Side-chain edits in a nanobody against a Brachyspira nucleotidyltransferase domain

The target was a polymerase beta nucleotidyltransferase domain-containing protein from Brachyspira: MLDEKIKEGIKNICSSYENIEHVILFGSRAMDREKYNSDIDLAVIGKFDLLFCERLKEELSELPTLLKFDVISYNDIENQELINDIKNHGKIIYKK

The binder, a nanobody, began as: EVQLLESGGGLVQPGGSLRLSCAASGFTISDYAMSWVRQAPGKGPEWVSGISNEKGNIYYARSVKGRFTISRDNSKNTLYLQMNSLRAEDTAVYYCARYTKEGRSYYSKSLSYYRGQGTLVTVSS

Modelled complex:
Amino acid sequence: MLDEKIKEGIKNICSSYENIEHVILFGSRAMDREKYNSDIDLAVIGKFDLLFCERLKEELSELPTLLKFDVISYNDIENQELINDIKNHGKIIYKK
Amino acid sequence: EVQLLESGGGLVQPGGSLRLSCAASGFTISDYAMSWVRQAPGKGPEWVSGISNEKGNIYYARSVKGRFTISRDNSKNTLYLQMNSLRAEDTAVYYCARYTKEGRSYYSKSLSYYRGQGTLVTVSS
């Protein structure tokens, strides 16, 4: 799972963007199977182009953590197994 | 057949300027999102700037905003990076990247892209 300070940092950054609707934590941290150095995997729902996620990832990397962020656009996922994993195990950490 | 050829790197003093070029062939650059990514010695890749395909929305990493300008010339099928007010920490190999239009694979969380061989920028203190 995520440290509460990191979660608050994510919420603060995302709230500055009108085009973000939801942010969903997925992957090992959403299933409580992470190692201490596991990445923070975020699926972002909203209306934006591909490069917005690269910019958001860069901004998130400035939070006070050594962990790496992976940021994907939920609406652009083609792989059904990944979509199902996010739906079944994902945890919403930000709502607009 | 997709090829990206970066050029324009070199040795420059702090505060100086360089213009990088990326000549693309095998595709039309306005059809794809494009970025500059750099890699400093001993470090992982760092996204620098990008321009989206249709509307040309432009994004910058915070570390370069105000100093670097990305642009493209669709008639020459070429992407540019104008770098001003260069600093020692800008020293890196700079790569031009073209993103695919495809979604991510099941276990890959990174965007897929093609890149060239890069052009070295050295900012000597």

The site spanned helices, strands and loops. The target's Leu50 and Leu51 formed a hydrophobic patch against the binder's Ala33 and Tyr99, with acidic residues nearby, while the binder's CDR3 loop reached target Asp41, Ile72 and Leu82. I numbered each chain sequentially, without an antibody scheme.

All structures and binding outcomes here were computer predictions, and none was measured. Each mutant was built from, and compared with, the best design so far, the incumbent. Every edited residue belonged to the binder.

With Gly50 to Gln and Ser52 to Arg in place, the binder's predicted hold loosened greatly. Both small CDR2 residues had grazed target Leu51, and Ser52 also target Asp49. The mutant could not be placed confidently on the target. Longer side chains may have crowded the patch, but either edit could have been responsible.

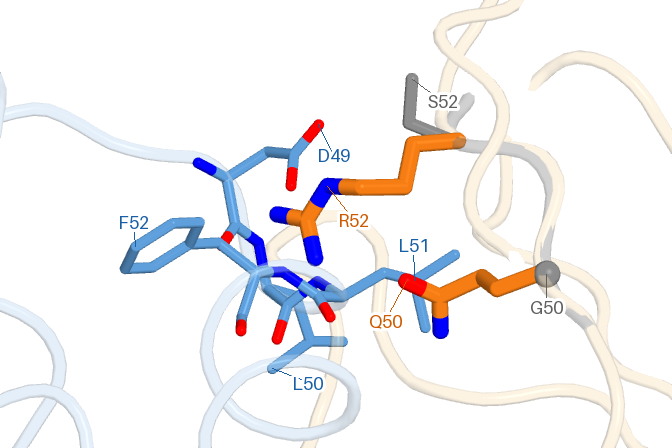
Gly50 to Gln and Ser52 to Arg on the incumbent's pose, old side chains gray and new orange, with target Asp49, Leu50, Leu51 and Phe52 in blue. Each close-up shows one of several predicted models, with close polar atoms joined by dashes; the description keeps to bonds found in a majority of the models.

With Arg104 to Leu and Leu111 to Ile, both in CDR3, the binder was expected to bind about as tightly. Leu104 rested against target Ile72 as arginine had, suggesting that this contact needed no charge. Ile111 gave up leucine's packing against target Leu50 and only brushed Glu54. Neither edit was kept.

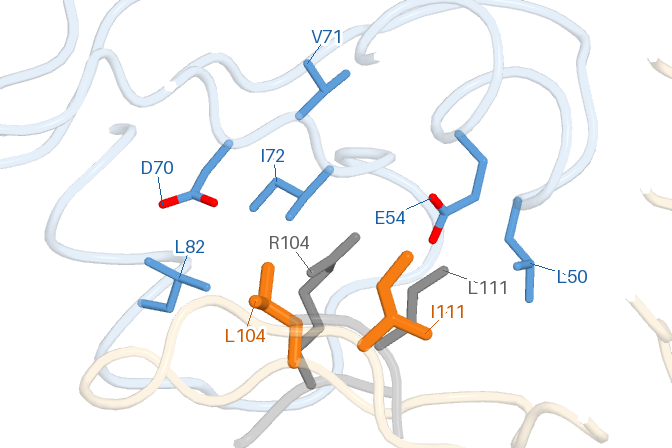
Arg104 to Leu and Leu111 to Ile, near target Leu50, Glu54 and Ile72.

Ser35 to Lys with Tyr106 to Phe was a large predicted loss. Ser35, in CDR1, had skimmed target Leu51, and Tyr106, in CDR3, had leaned on target Asn79 and Leu82. No reliable complex emerged. A lysine beside the leucine patch seemed costly, though the missing hydroxyl might also have mattered.

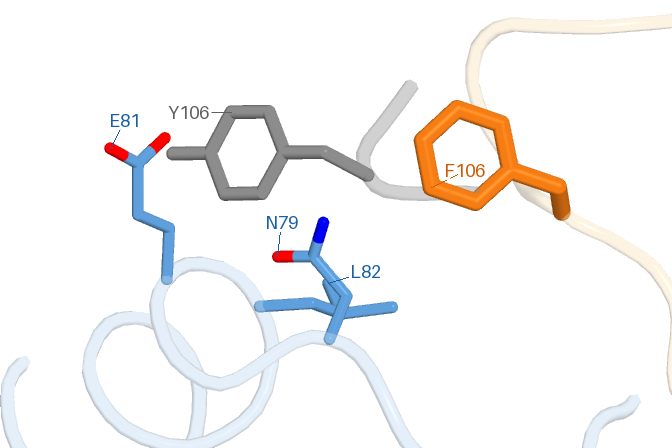
Tyr106 to Phe on the incumbent's pose, near target Asn79, Glu81 and Leu82.

Next came Tyr59 to His and Glu102 to Arg, modelled as far looser than the incumbent. Tyr59, in CDR2, had hydrogen-bonded to target Asp49 and lain against Leu51, Phe52 and Arg55, whereas Glu102, in CDR3, hardly reached target Glu78. The new geometry was uncertain, but I suspected that histidine's smaller ring could not cover the same surface.

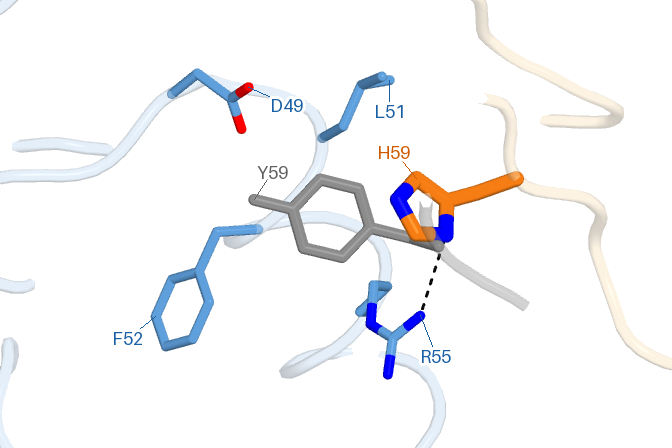
Tyr59 to His, near target Asp49, Leu51, Phe52 and Arg55.

By the next prediction, Ser52 to Arg with Leu111 to Ile made binding much weaker. No trustworthy pose showed what became of their contacts around target Asp49, Leu50 and Leu51. Since Ile111 had been tolerated in another pairing, the likelier cause was arginine's bulk in serine's place.

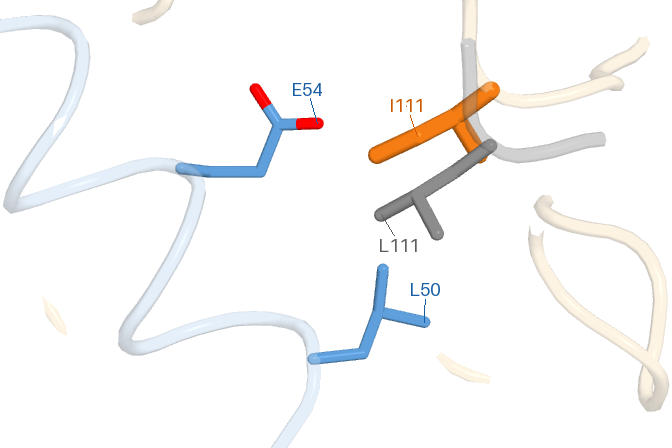
Leu111 to Ile, near target Leu50 and Glu54.

Given Met34 to Leu and Tyr59 to Trp, the modelled grip slackened sharply. Met34, in CDR1, had only a glancing contact with target Leu51. Tryptophan kept an aromatic surface but was larger and lacked the hydroxyl suited to target Asp49. Without a dependable structure, that remained just a possible explanation.

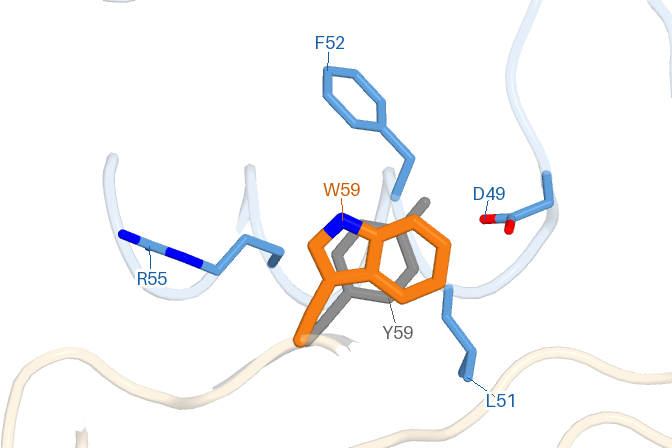
Tyr59 to Trp on the incumbent's pose, near target Asp49, Leu51, Phe52 and Arg55.

With Asn57 to Arg and Tyr99 to Glu, the binder was expected to bind far less tightly. Asn57, in CDR2, had hydrogen-bonded to target Asp49, and Tyr99, in CDR3, had covered target Leu50 and Leu51. The new contacts were unresolved. A carboxylate would make a poor cover for leucines, although the edits were not tested apart.

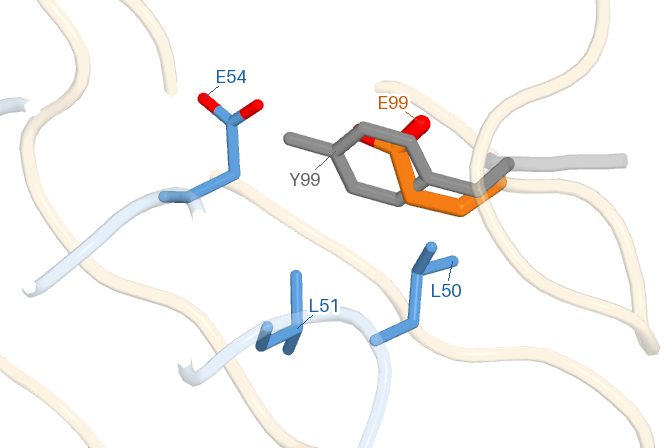
Tyr99 to Glu on the incumbent's pose, near target Leu50, Leu51 and Glu54.

Gly50 to Lys with Ile51 to Met was a heavy loss for computed binding. Both CDR2 residues had lightly touched the target's Leu51, and the mutant found no convincing placement. Glycine's position may have offered neither the room nor the water that a lysine needed.

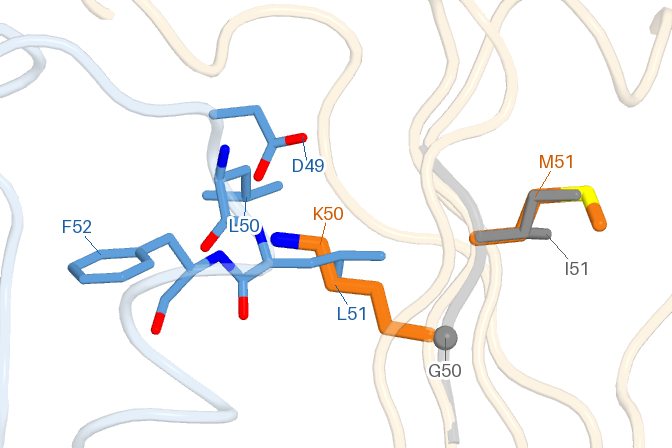
Gly50 to Lys and Ile51 to Met on the incumbent's pose, near target Asp49, Leu50 and Leu51.

Then came Gly50 to Arg and Tyr59 to Glu, predicted to be much looser. No clear pose resulted, and I saw two plausible causes. Arginine added bulk beside target Leu51, while glutamate replaced a well-packed ring with a negative charge near target Asp49.

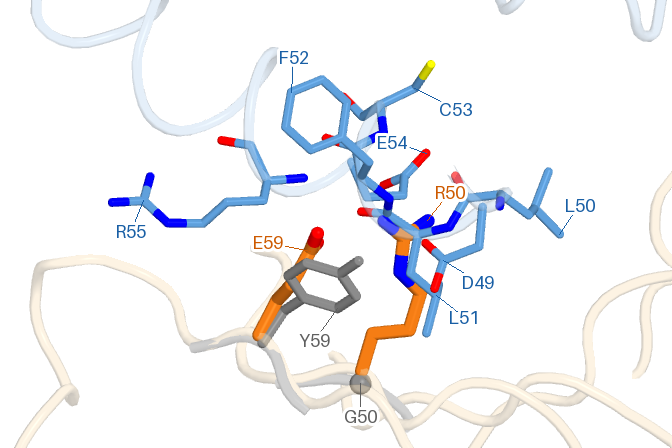
Gly50 to Arg and Tyr59 to Glu on the incumbent's pose, near target Asp49, Leu51 and Arg55.

As modelled, Tyr59 to Phe with Arg104 to Gly weakened binding greatly. Phenylalanine retained the ring but had no hydroxyl to offer target Asp49. Glycine removed the side chain lying against target Ile72 and perhaps made CDR3 floppier. With two edits and an uncertain complex, I could not blame the hydroxyl alone.

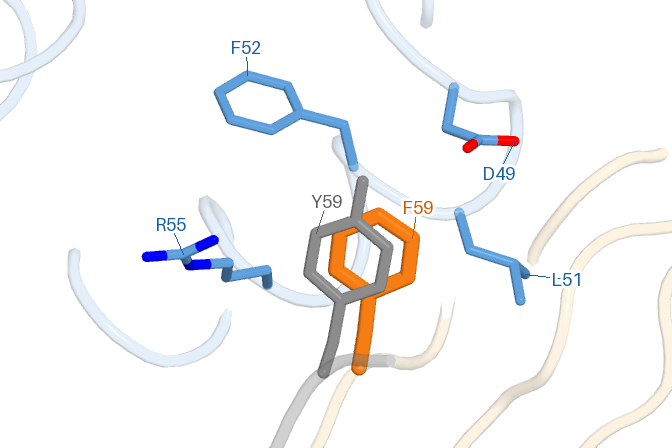
Tyr59 to Phe, near target Asp49, Leu51, Phe52 and Arg55.

Once Met34 to Tyr and Tyr59 to Trp were present, the predicted hold was far weaker. Both edits enlarged residues near target Leu51, and the resulting contacts could not be assigned. Trp59 had now fared badly twice, which suggested a poor fit, though position 34 had changed both times too.

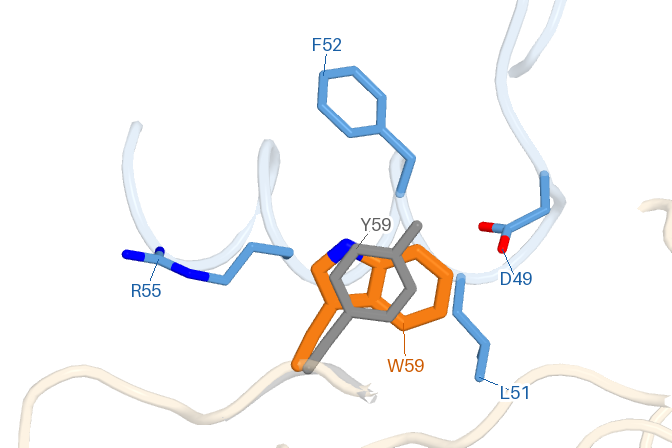
Tyr59 to Trp on the incumbent's pose, beside target Asp49, Leu51, Phe52 and Arg55.

With Met34 to Leu and Gly50 to Ile, much looser binding was expected. The original residues had just brushed target Leu51, and the mutant had no settled pose. Both replacements were hydrophobic and should have suited a leucine chemically, so shape seemed the likelier problem.

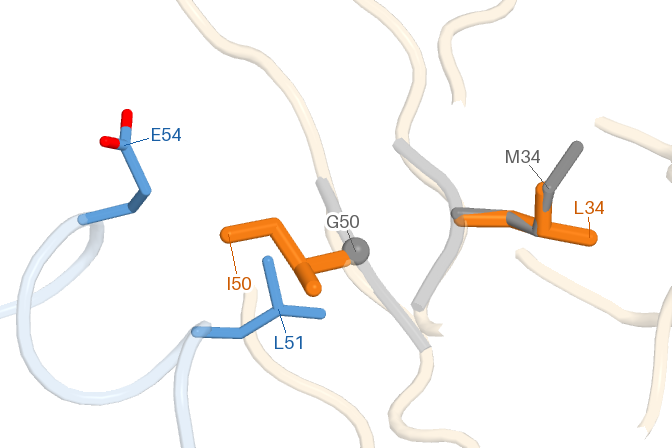
Met34 to Leu and Gly50 to Ile on the incumbent's pose, near target Leu51 and Glu54.

Arg104 to Tyr, alone, was a predicted gain, and this mutant became the incumbent. Arginine had packed only against target Ile72. Tyrosine added target Ser73, Asp76 and Ile77, and its backbone hydrogen-bonded to the target backbone at Asp76, Glu78 and Asn79. The broad ring apparently seated CDR3 better. Elsewhere, binder Tyr106 gained a hydrogen bond to target Asp85, while binder Arg62 lost its salt bridge to target Glu59.

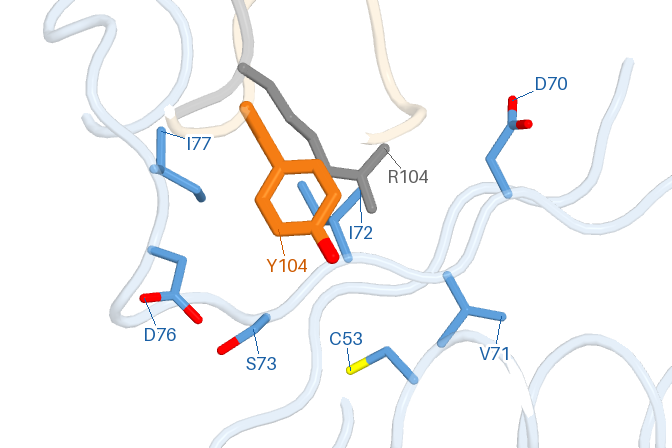
Arg104 to Tyr, near target Ile72, Ser73, Asp76 and Ile77.

Next were Tyr107 to Glu and Leu111 to Tyr, computed to bind more tightly, and both were carried forward. Position 107 had no lasting target contact before or after. Tyr111 kept leucine's contact with target Leu50, reached Cys53, Ile72 and Asp76, and hydrogen-bonded to Asp76 and the backbone of Ser73. A ring with a polar tip seemed well matched to that mixed surface, though its contribution was not isolated.

Binder Arg62 also regained its salt bridge to target Glu59, and binder Tyr99 formed a hydrogen bond to target Glu54. In exchange, binder Gly103 lost a backbone hydrogen bond to target Glu78, and binder Tyr104 lost its packing against target Ser73 and its backbone bond to Asp76.

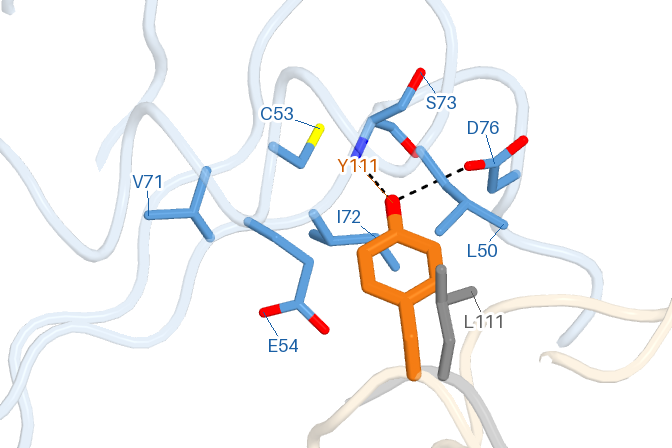
Leu111 to Tyr, near target Leu50, Cys53, Ile72, Ser73 and Asp76.

On the next prediction, Gly50 to Phe with Asn57 to Ala made binding far weaker. In this incumbent, Asn57 only grazed target Asp49, as Gly50 did target Leu51. The mutant gave no credible complex, but a ring crowded into glycine's place looked more damaging than a shortened asparagine.

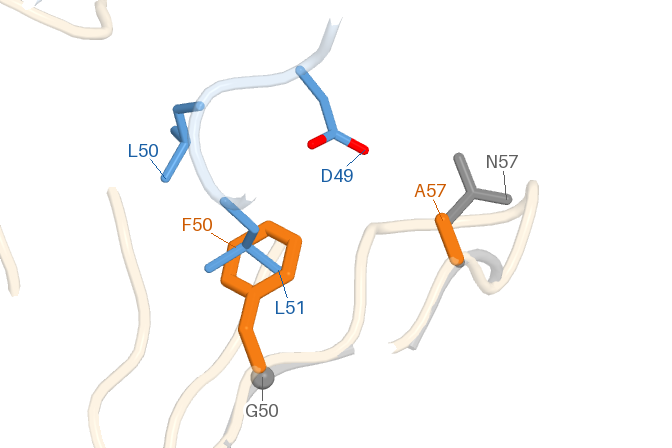
Gly50 to Phe and Asn57 to Ala on the incumbent's pose, near target Asp49, Leu50 and Leu51.

With only Gly50 to Val present, the computed hold loosened drastically, and the binder could no longer be placed with confidence. This isolated the position. Even a modest branched side chain was unwelcome beside target Leu51, so I inferred that glycine's value lay in the space it left, or in the backbone shape it allowed.

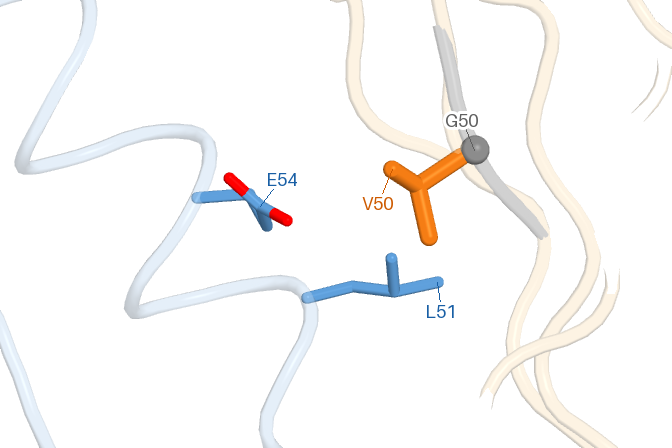
Gly50 to Val on the incumbent's pose, near target Leu51 and Glu54.

With Asn53 to Glu and Tyr104 to Pro, the binder was expected to bind more tightly, and both edits entered the incumbent. Neither residue at position 53, in CDR2, steadily touched the target. Tyr104 had by then packed only against target Ile72, whereas proline met Ile72, Asp76 and Ile77. Binder Tyr106 exchanged packing against target Asn79 for Glu81 and Asp85, and binder Lys109 picked up target Phe26. Proline may have stiffened CDR3 in a useful shape, but the credit could not be divided.

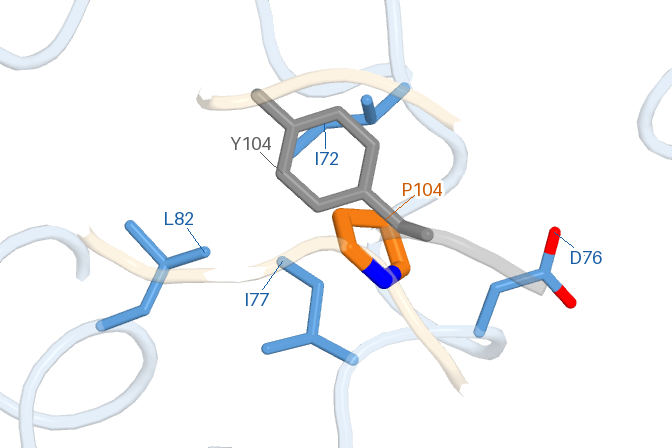
Tyr104 to Pro, near target Ile72, Asp76, Ile77 and Leu82.

Lys109 to Arg, in CDR3, was roughly neutral for predicted binding and was not kept. Lysine had lain against target Phe26, Asp41 and Asp70. Arginine retained the first two and formed a salt bridge with Asp41, but left Asp70, so the changes may have cancelled.

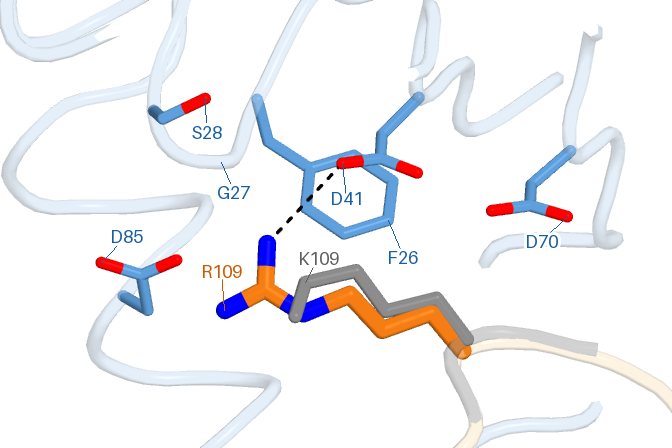
Lys109 to Arg, near target Phe26, Asp41 and Asp70.

The best design carried Asn53 to Glu, Arg104 to Pro, Tyr107 to Glu and Leu111 to Tyr. It had a confidently modelled interface and was predicted to bind far better than the start.

Its sequence was: EVQLLESGGGLVQPGGSLRLSCAASGFTISDYAMSWVRQAPGKGPEWVSGISEEKGNIYYARSVKGRFTISRDNSKNTLYLQMNSLRAEDTAVYYCARYTKEGPSYESKSYSYYRGQGTLVTVSS

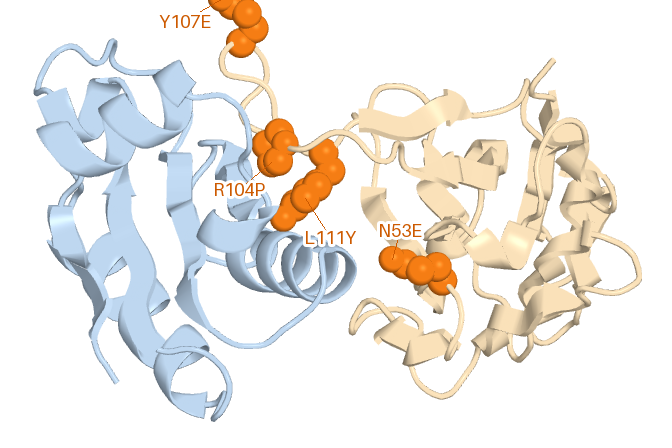
The whole final complex, target pale blue and binder pale orange, with side chains that differ from the start as orange spheres.

So what did this target want? The predictions favored covering its Leu50 and Leu51 with the binder's small Ala33 and aromatic Tyr59 and Tyr99, the tyrosines also hydrogen-bonding to target Asp49 and Glu54, respectively. In the binder's framework, Trp47 lay against target Glu54 and Arg55, and Arg62 paired with target Glu59 and Glu62, though neither was edited.

In CDR3, they favored a design with tyrosine at 111, spanning target Leu50 to Asp76, and a ring at 104 against target Ile72, first tyrosine and then proline. Binder Tyr106 covered target Leu82, and either lysine or arginine served at 109 beside target Asp41.

Above all, the predictions favored keeping glycine at binder position 50. On the less direct evidence of paired edits, they also argued against replacing the binder's Tyr59, putting arginine at 52, or bringing charges toward the leucine patch at 35 or 99.